# A nanobody against a Marinomonas TetR-family regulator

The starting design is a nanobody that sits on a mostly helical surface of a TetR-family transcriptional regulator from Marinomonas, held mainly by CDR2 and CDR3.

Target: MQSETTTSLNQPIKPRRGRPKKQPNDSLDTKEALLRAGMLMLTESGFTLSGIDPILKSVGVPKGSFYHYFTSKEAFGLAVLERYRRYFEAKLDCFLLDDSFSPLERLQRFAHDAQEGIVHHEFKRGCLVGNLEQESSLLPDVFREQLQRTYQSWQTRVAACLLESQKLGEIHLHDGIEEASQAFWIGWEGAVHRARLVKSTQPLSLFMKFFIQAIQVKTH

Starting nanobody: EVQLVESGGGLVEAGGSLRLSCVASGLTFRIQAMAWFRQVPGQEREFVSHIDKFDGDTYYADSVKGRFTISRDNAKNAMYLQMNELKPDDTAVYYCAAWDDAFLAPYRPENYAFWGQGTQVTVSS

The two are predicted to dock like this:
């Protein structure tokens, strides 16, 4: 399906030939490629000090193509955050709504998958949302608002899973479900940061051990 | 280690249909995205279609939009490509590809670490 003969690139005017080999910069997939490269950048590095040039190089597009989709680096960052939120919510739903496992097992399976992922990427990647949170004092207020909405979305999902676990008798939190869900994410994000620092999954497994012990059924 | 095995290729007349299957085995929890590529001898591998694991987004090369449909079955660790209205230009070896990173652009073959051995599709005129 190559359309036309490719023209030579080292002369002022080339005879018409077939179309040059397609590059990923002239379709709807160019925006998605930029967003994915942005997600990679933000999980490995920071936002504030990063330029867009590495993203342009990794996708193979000129700067004009970037500004066709995003009016600024800040607009790009917010779009990356939104794209990551969609990805991560879908991932959470895949684990936390899997009726093949008890609710508590679903949470533990999410944590196990994250531990294997961080090892696979050699501890170079953290949580995009947690990384941006650390920069929030350097960013426009709209980033702070989006991060809070993202954490609220994640907390709602874990709270629903914990509520189901309580109805099945695995845990007993009374009216503390929302607080437990908040504590989960506060502790989980801290464990991710520490795992990257020490290049070990031990902080993640340690957090999960303590969290599960704190919420499991108590006998009176 | 992820292993990918394609099946469903064969000879078909123009206008016909084929359904390709790709079954993954091994450390399949690592697969975040799967794709089909095709290759004619002497040419570079051409992107055909891509599907994400969690949000299920699909992408198609312009040459196959409307004729090909990608799908997956997570319970079977399988991906499918329904190919309708086949043309002689669709003749190629079709490769299943996978990657354990959801953050890479779907259209570039260098972004996929795991590949099947390919299945031949031949469309006679």
């Amino acid at each position: 399906m190559q359309s036309e003969t490719t023209t030579s690139l080292n002369q002022p005017i080339k005879p018409r030939r077939g179309r040059p080999k397609k590059q990923p910069n002239d379709s709807l997939d160019t925006k998605e490629a930029l967003l994915r490269a942005g997600m990679l950048m933000l999980t490995e590095s920071g936002f504030t000090l990063s330029g867009i040039d590495p993203i342009l190089k990794s996708v193979g597009v000129p700067k004009g193509s970037f500004y066709h989709y995003f009016t600024s680096k800040e607009a790009f960052g917010l779009a990356v955050l939104e794209r990551y939120r969609r990805y991560f919510e879908a991932k959470l739903d895949c684990f936390l709504l899997d009726d093949s496992f008890s609710p508590l097992e679903r949470l533990q399976r999410f944590a196990h998958d994250a531990q294997e992922g961080i090892v696979h990427h050699e501890f170079k990647r953290g949580c995009l949302v947690g990384n941006l949170e650390q920069e929030s004092s350097l960013l426009p207020d709209v980033f702070r608002e989006q991060l809070q909405r993202t954490y609220q979305s994640w907390q709602t999902r874990v709270a629903a899973c914990l509520l189901e676990s309580q109805k099945l008798g695995e845990i007993h939190l009374h009216d503390g479900i929302e607080e437990a869900s908040q504590a989960f994410w506060i502790g989980w994000e801290g464990a991710v940061h520490r795992a990257r620092l020490v290049k070990s999954t031990q902080p993640l497994s340690l957090f999960m051990k303590f969290f599960i012990q704190a919420i499991q059924v108590k006998t009176h | 280690e992820v292993q990918l095995v394609e099946s469903g290729g064969g000879l078909v007349e123009a206008g016909g249909s084929l359904r390709l299957s790709c079954v993954a085995s091994g450390l399949t929890f690592r697969i975040q995205a799967m794709a089909w590529f095709r290759q004619v001898p002497g040419q570079e591998r051409e992107f055909v279609s891509h599907i994400d694991k969690f949000d299920g987004d699909t992408y198609y090369a312009d040459s196959v939009k409307g004729r090909f449909t990608i799908s997956r079955d997570n319970a079977k660790n399988a991906m499918y490509l329904q190919m309708n209205e086949l043309k002689p230009d669709d003749t190629a070896v079709y490769y299943c590809a996978a990657w354990d990173d959801a953050f890479l652009a779907p259209y570039r073959p260098e972004n996929y670490a795991f590949w099947g051995q390919g299945t031949q599709v031949t469309v006679s005129s």

Numbering runs sequentially along each chain, with no antibody scheme. The binder's F54 lies against target Y87, A90, K91, C94 and F95, and its F103 against target M39, L40, T43, Y84 and Y87. Around them, binder D52, D55, D57 and D101 pair with target R36, R83, R86 and R125, respectively. All structures and effects on binding here are computed, presumably reasonable guesses rather than measurements.

Each trial mutates the parent, meaning the best nanobody so far.

## CDR2 and the start of CDR3

Trial 1 changes F to V at position 54, the ring beside target Y87, and D to T at position 100, which hydrogen-bonds to target H120. Predicted binding is sharply reduced. Within the ring's patch V54 reaches only A90, and T100 merely grazes H120. Valine is probably too short, though either mutation could contribute.

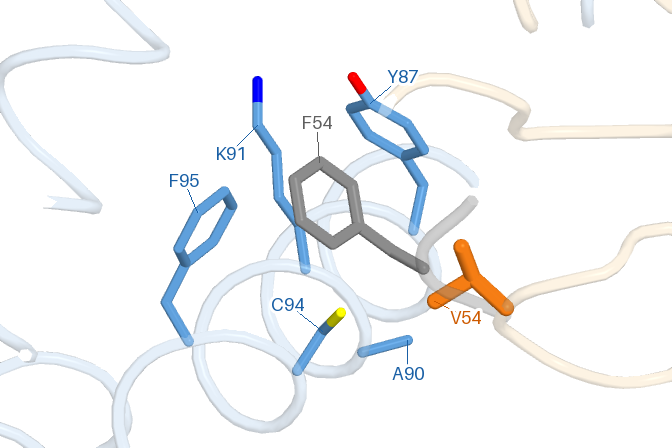
F to V at position 54 beside target Y87, A90, K91, C94 and F95, with the old side chain gray, the new one orange and target residues blue. Dashes in these pictures mark polar contacts in a single prediction; the text counts only contacts that most of the models share.

Trial 2 combines R to H at position 30, which brushes target H120, with A to E at position 102, which touches target Y87 and bonds through its backbone to R36. The pair is predicted to be neutral and is not kept. H30 rests on H120, and E102 adds a salt bridge to target R125. Losses elsewhere, including the bridge from binder D55 to target R83, may cancel these gains.

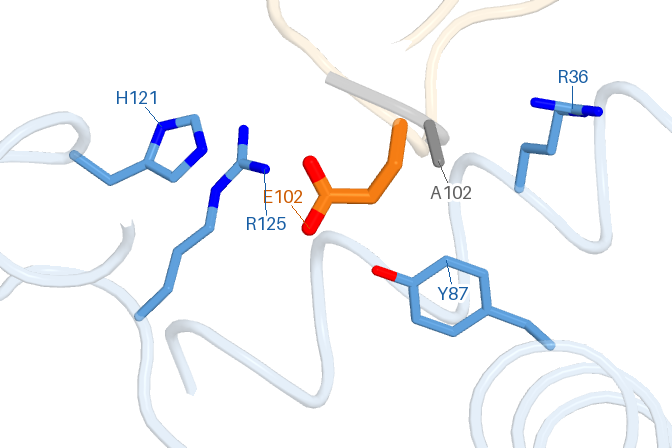
A to E at position 102, with target R36, Y87, H121 and R125.

In trial 3 the only mutation is D to Y at position 100, the hydrogen-bonding partner of target H120. The modelled interaction gets weaker. Tyrosine still leans on the histidine but loses the bond, and the nanobody shifts, pairing its R30 with target E116. The site seems to suit a small acid better than a bulky ring.

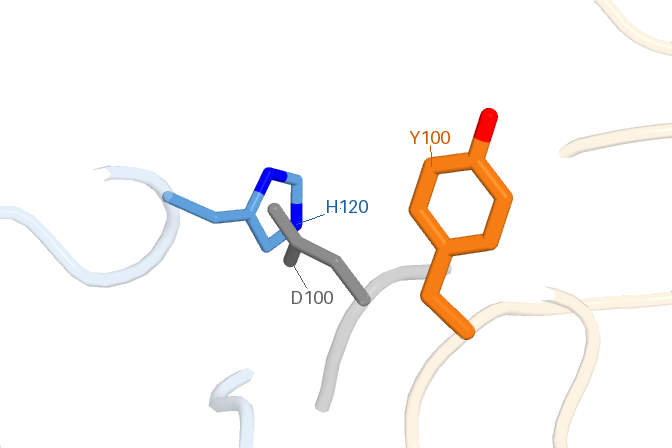
D to Y at position 100, next to target H120.

## The edge near target D29 and E32

Trial 4 changes P to L at position 106, which grazes target R36, and Y to N at position 107, which rests on target D29. Predicted binding is essentially unchanged, and the parent stays. L106 remains marginal and N107 has no lasting contact, so neither position appears to carry much in this pose.

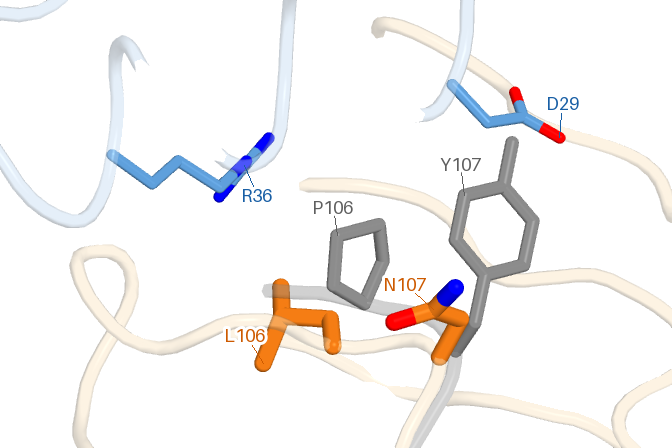
Y to N at position 107 and P to L at position 106, with target D29 and R36.

Trial 5 makes F to S at position 29, which lies on target E116, and D to Y at position 57, which pairs with target R86. The calculation favors this design, and it becomes the parent. S29 only skims target D113 and E116. Y57 settles on target E32, while binder Y59 moves from there to target D29. The rearranged tyrosines may fit this edge better, but neither mutation is tested alone.

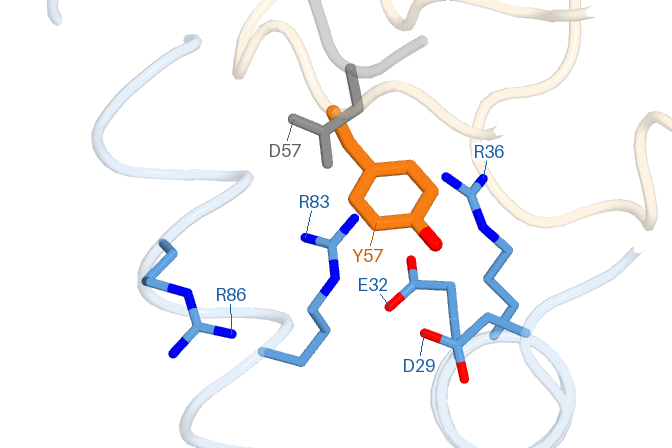
D to Y at position 57, with target D29, E32, R36, R83 and R86.

## The phenylalanine sites and their surroundings

Trial 6 changes D to N at position 101, which touches target H121 and pairs with R125, and F to L at position 103, the ring spanning target M39, L40, T43, Y84 and Y87. This is predicted to be strongly deleterious. L103 retains only M39, and N101 holds R125 by a hydrogen bond in place of the salt bridge. Lost hydrophobic surface and lost charge are both plausible causes.

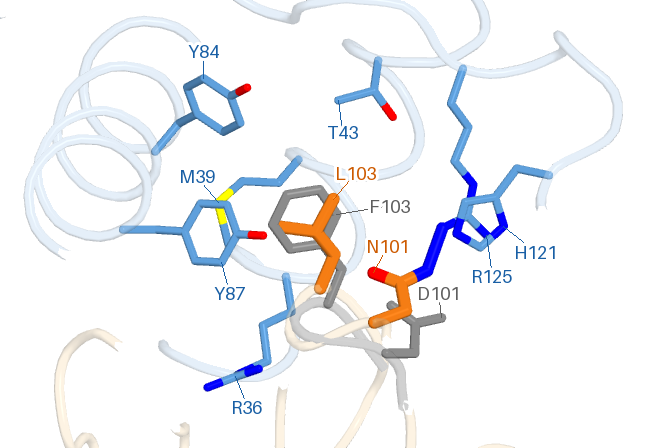
F to L at position 103 and D to N at position 101, with target M39, T43, Y84, Y87, H121 and R125.

Trial 7 pairs F to L at position 54, on the patch around target A90, with D to E at position 101, the partner of target R125. The calculation heavily disfavors it. The nanobody cannot be placed reliably, so there are no contacts to explain the result.

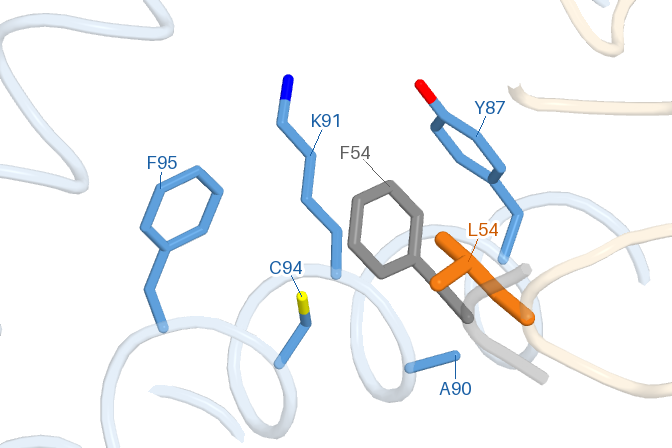
F to L at position 54, with target Y87, A90, K91, C94 and F95.

## Along the helix carrying target R36

Trial 8 makes Y to S at position 57, which sits on target E32, and N to S at position 111, which has no stable contact. The modelled interaction gets much weaker. Neither serine engages the target, and binder D52 loses its salt bridges to target R36 and R83. Y57 may help hold CDR2 in register, although an indirect effect from position 111 remains possible.

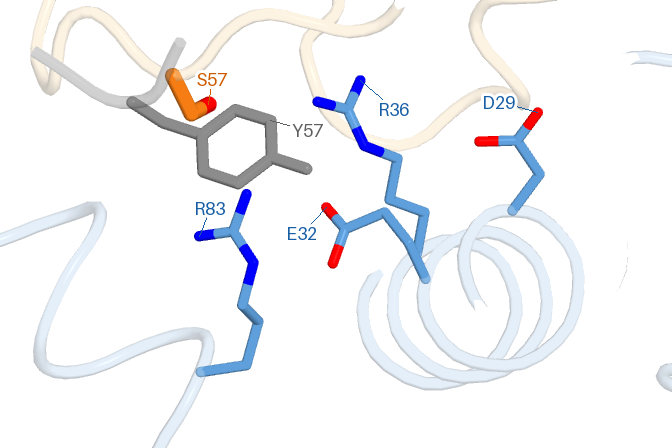
Y to S at position 57, with target D29, E32, R36 and R83.

Trial 9 changes only A to Q at position 105, where the parent's alanine makes no persistent contact. Predicted binding is improved, and the mutation is carried forward. Q105 lies against target A33 and hydrogen-bonds to its backbone, while binder D62 meets target S27. The gain belongs to this mutation, probably because glutamine is long enough to deliver an amide across the gap.

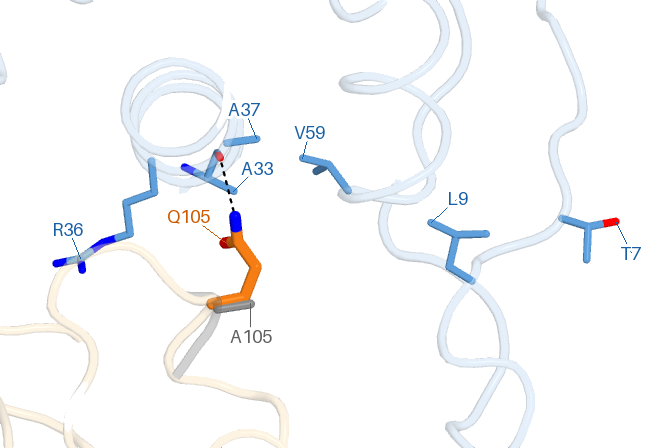
A to Q at position 105, with target A33, R36, A37 and V59.

Trial 10 puts L to H at position 104, lightly touching target R36, L40 and R125. The effect is predicted to be neutral, so leucine stays. The backbone of H104 bonds to R36, but binder F54 leaves target Y87 and binder R108 loses its bond to the backbone of target V59. It looks like an even trade.

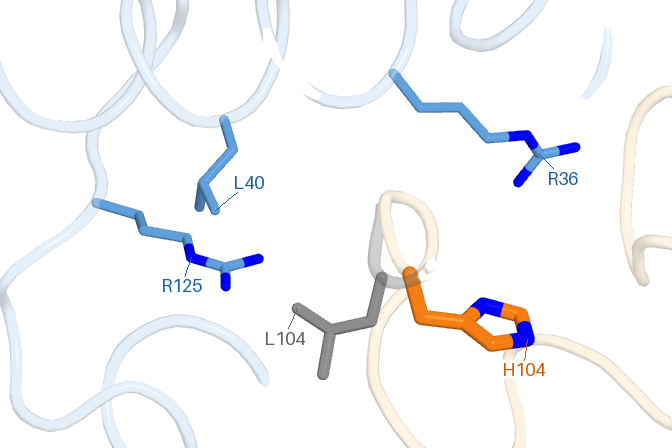
L to H at position 104, with target R36, L40 and R125.

## The patch around target A90 and the N-terminal segment

Trial 11 combines F to H at position 54, on the patch from target Y87 to F95, with D to E at position 101, against target H121 and R125. Predicted binding is reduced. H54 keeps only A90 and K91, whereas E101 preserves the salt bridge and hydrogen-bonds to H121. That points tentatively to the smaller, more polar ring.

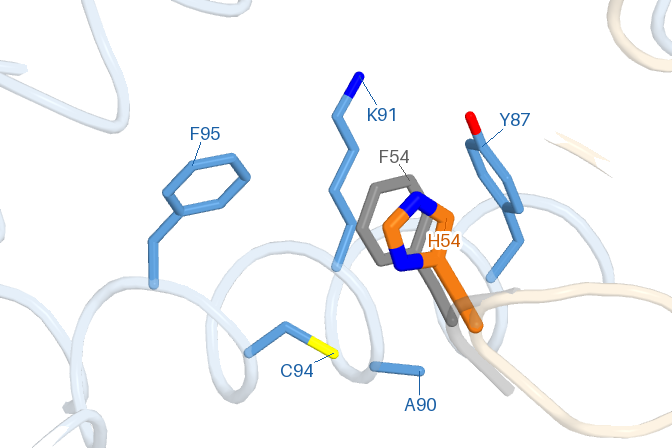
F to H at position 54, with target Y87, A90, K91, C94 and F95.

Trial 12 makes F to L at position 54, on that same patch, and Y to E at position 107, which now rests on target L28. The pair is strongly disfavored by the calculation. L54 covers most of the patch but misses F95, E107 comes away, and binder Y57 and Y59 lose their hydrogen bonds to target D29. Poorer filling and an added acid near an acidic edge could both matter.

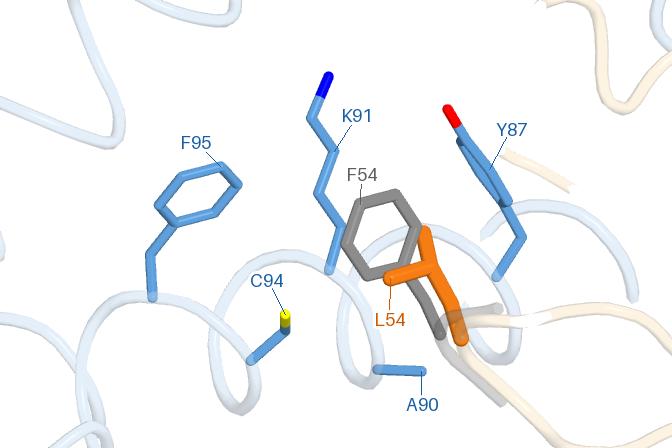
F to L at position 54, among target Y87, A90, K91, C94 and F95.

Trial 13 changes H to D at position 50, which brushes target R36, and Y to F at position 107, on target L28. Predicted binding falls steeply. D50 still only brushes R36, F107 moves to target P24, and binder D52 loses its bridges to target R36 and R83. An extra acid near D52 may upset that network, though the mutations are not separated.

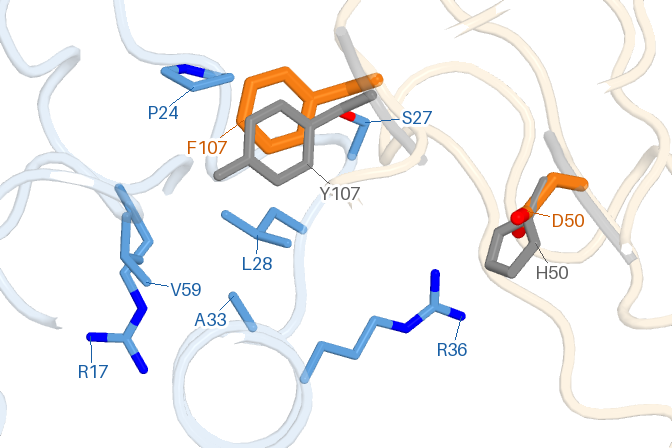
Y to F at position 107 and H to D at position 50, with target P24, S27, L28, A33 and R36.

## CDR1 and the length of CDR3

Trial 14 makes Q to R at position 32, which grazes target Y87, and L to I at position 104, loosely against target R36, L40 and R125. The combination is predicted to be beneficial and becomes the parent. Binder R32 and R30 both form salt bridges with target D113, although R32 also approaches the like-charged target K91. The backbone of I104 bonds to R36. H104 makes that bond without a net gain, which hints at the arginines but does not isolate them.

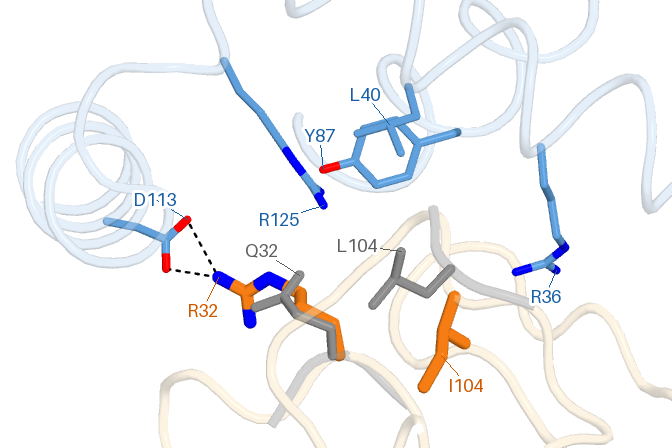
L to I at position 104 and Q to R at position 32, with target R36, L40, Y87, D113 and R125.

Trial 15 pairs F to L at position 103, on the patch around target M39 and Y84, with Y to E at position 107, now hydrogen-bonded to target Q23. The modelled interaction becomes far weaker. Leucine again retains only M39, and E107 lies close to target D29. An underfilled site and charge repulsion are the likely reasons.

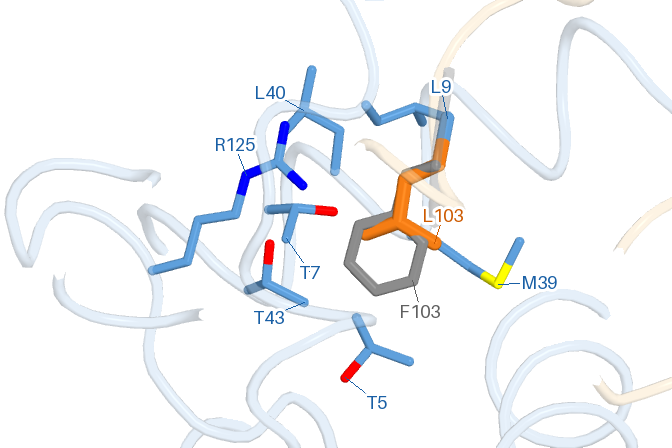
F to L at position 103, with target M39, L40, T43 and R125.

Trial 16 changes H to A at position 50, in glancing contact with target R36, and D to T at position 100, which rests on target H120 and now bonds to it through the binder's backbone. The calculation disfavors the pair. A50 loses contact, while T100 still touches and hydrogen-bonds to H120. Binder D52 loses target R83 and binder F54 loses target A90, so the cost may lie in a displaced CDR2.

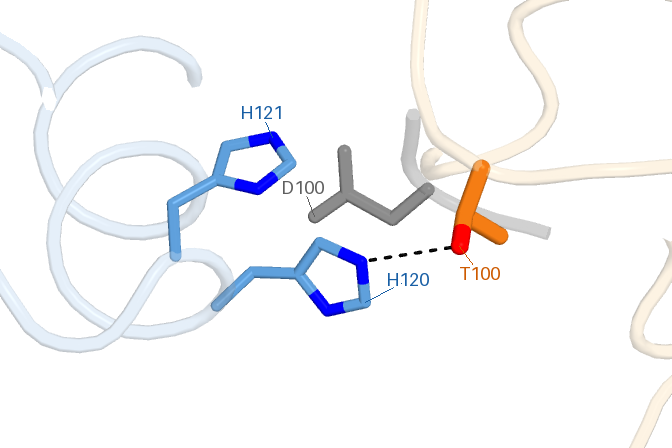
D to T at position 100, with target H120 and H121.

## The whole interface

The best design comes from trial 14. It carries F to S at position 29, Q to R at 32, D to Y at 57, L to I at 104 and A to Q at 105. Its predicted binding is greatly improved over the start, and its interface is modelled with confidence.

Final nanobody: EVQLVESGGGLVEAGGSLRLSCVASGLTSRIRAMAWFRQVPGQEREFVSHIDKFDGYTYYADSVKGRFTISRDNAKNAMYLQMNELKPDDTAVYYCAAWDDAFIQPYRPENYAFWGQGTQVTVSS

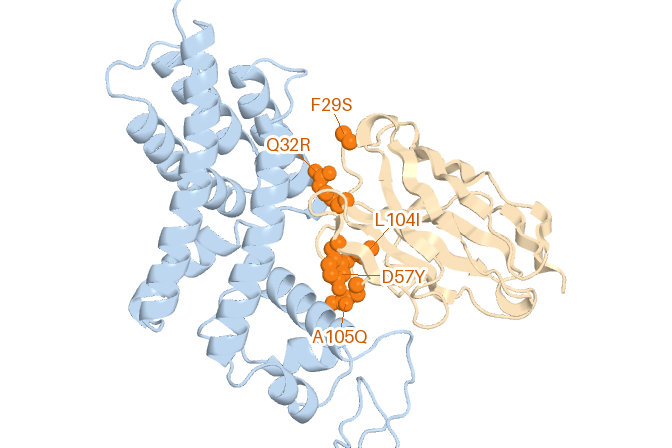
The whole final complex, with the target pale blue, the binder pale orange and side chains that differ from the start as orange spheres.

The predictions favor phenylalanines at binder positions 54 and 103, covering the largely hydrophobic patches that share target Y87. Every design replacing either fares worse, though always alongside another mutation. Around these rings they favor matched charges: binder aspartates at 52, 55 and 101 facing target R36, R83, R86 and R125, and binder arginines at 30 and 32 facing target D113. The preferred binder also has glutamine at 105 reaching target A33, tyrosines at 57 and 59 on target E32 and D29, and aspartate at 100 beside target H120. Position 104 bonds through its backbone and tolerates several side chains.

The predictions argue against shrinking either phenylalanine or putting a bulky ring at 100, and more tentatively against serine at 57, glutamate at 107 or replacing histidine at 50. A new contact is worth little in these models if the nanobody gives up established ones to make it.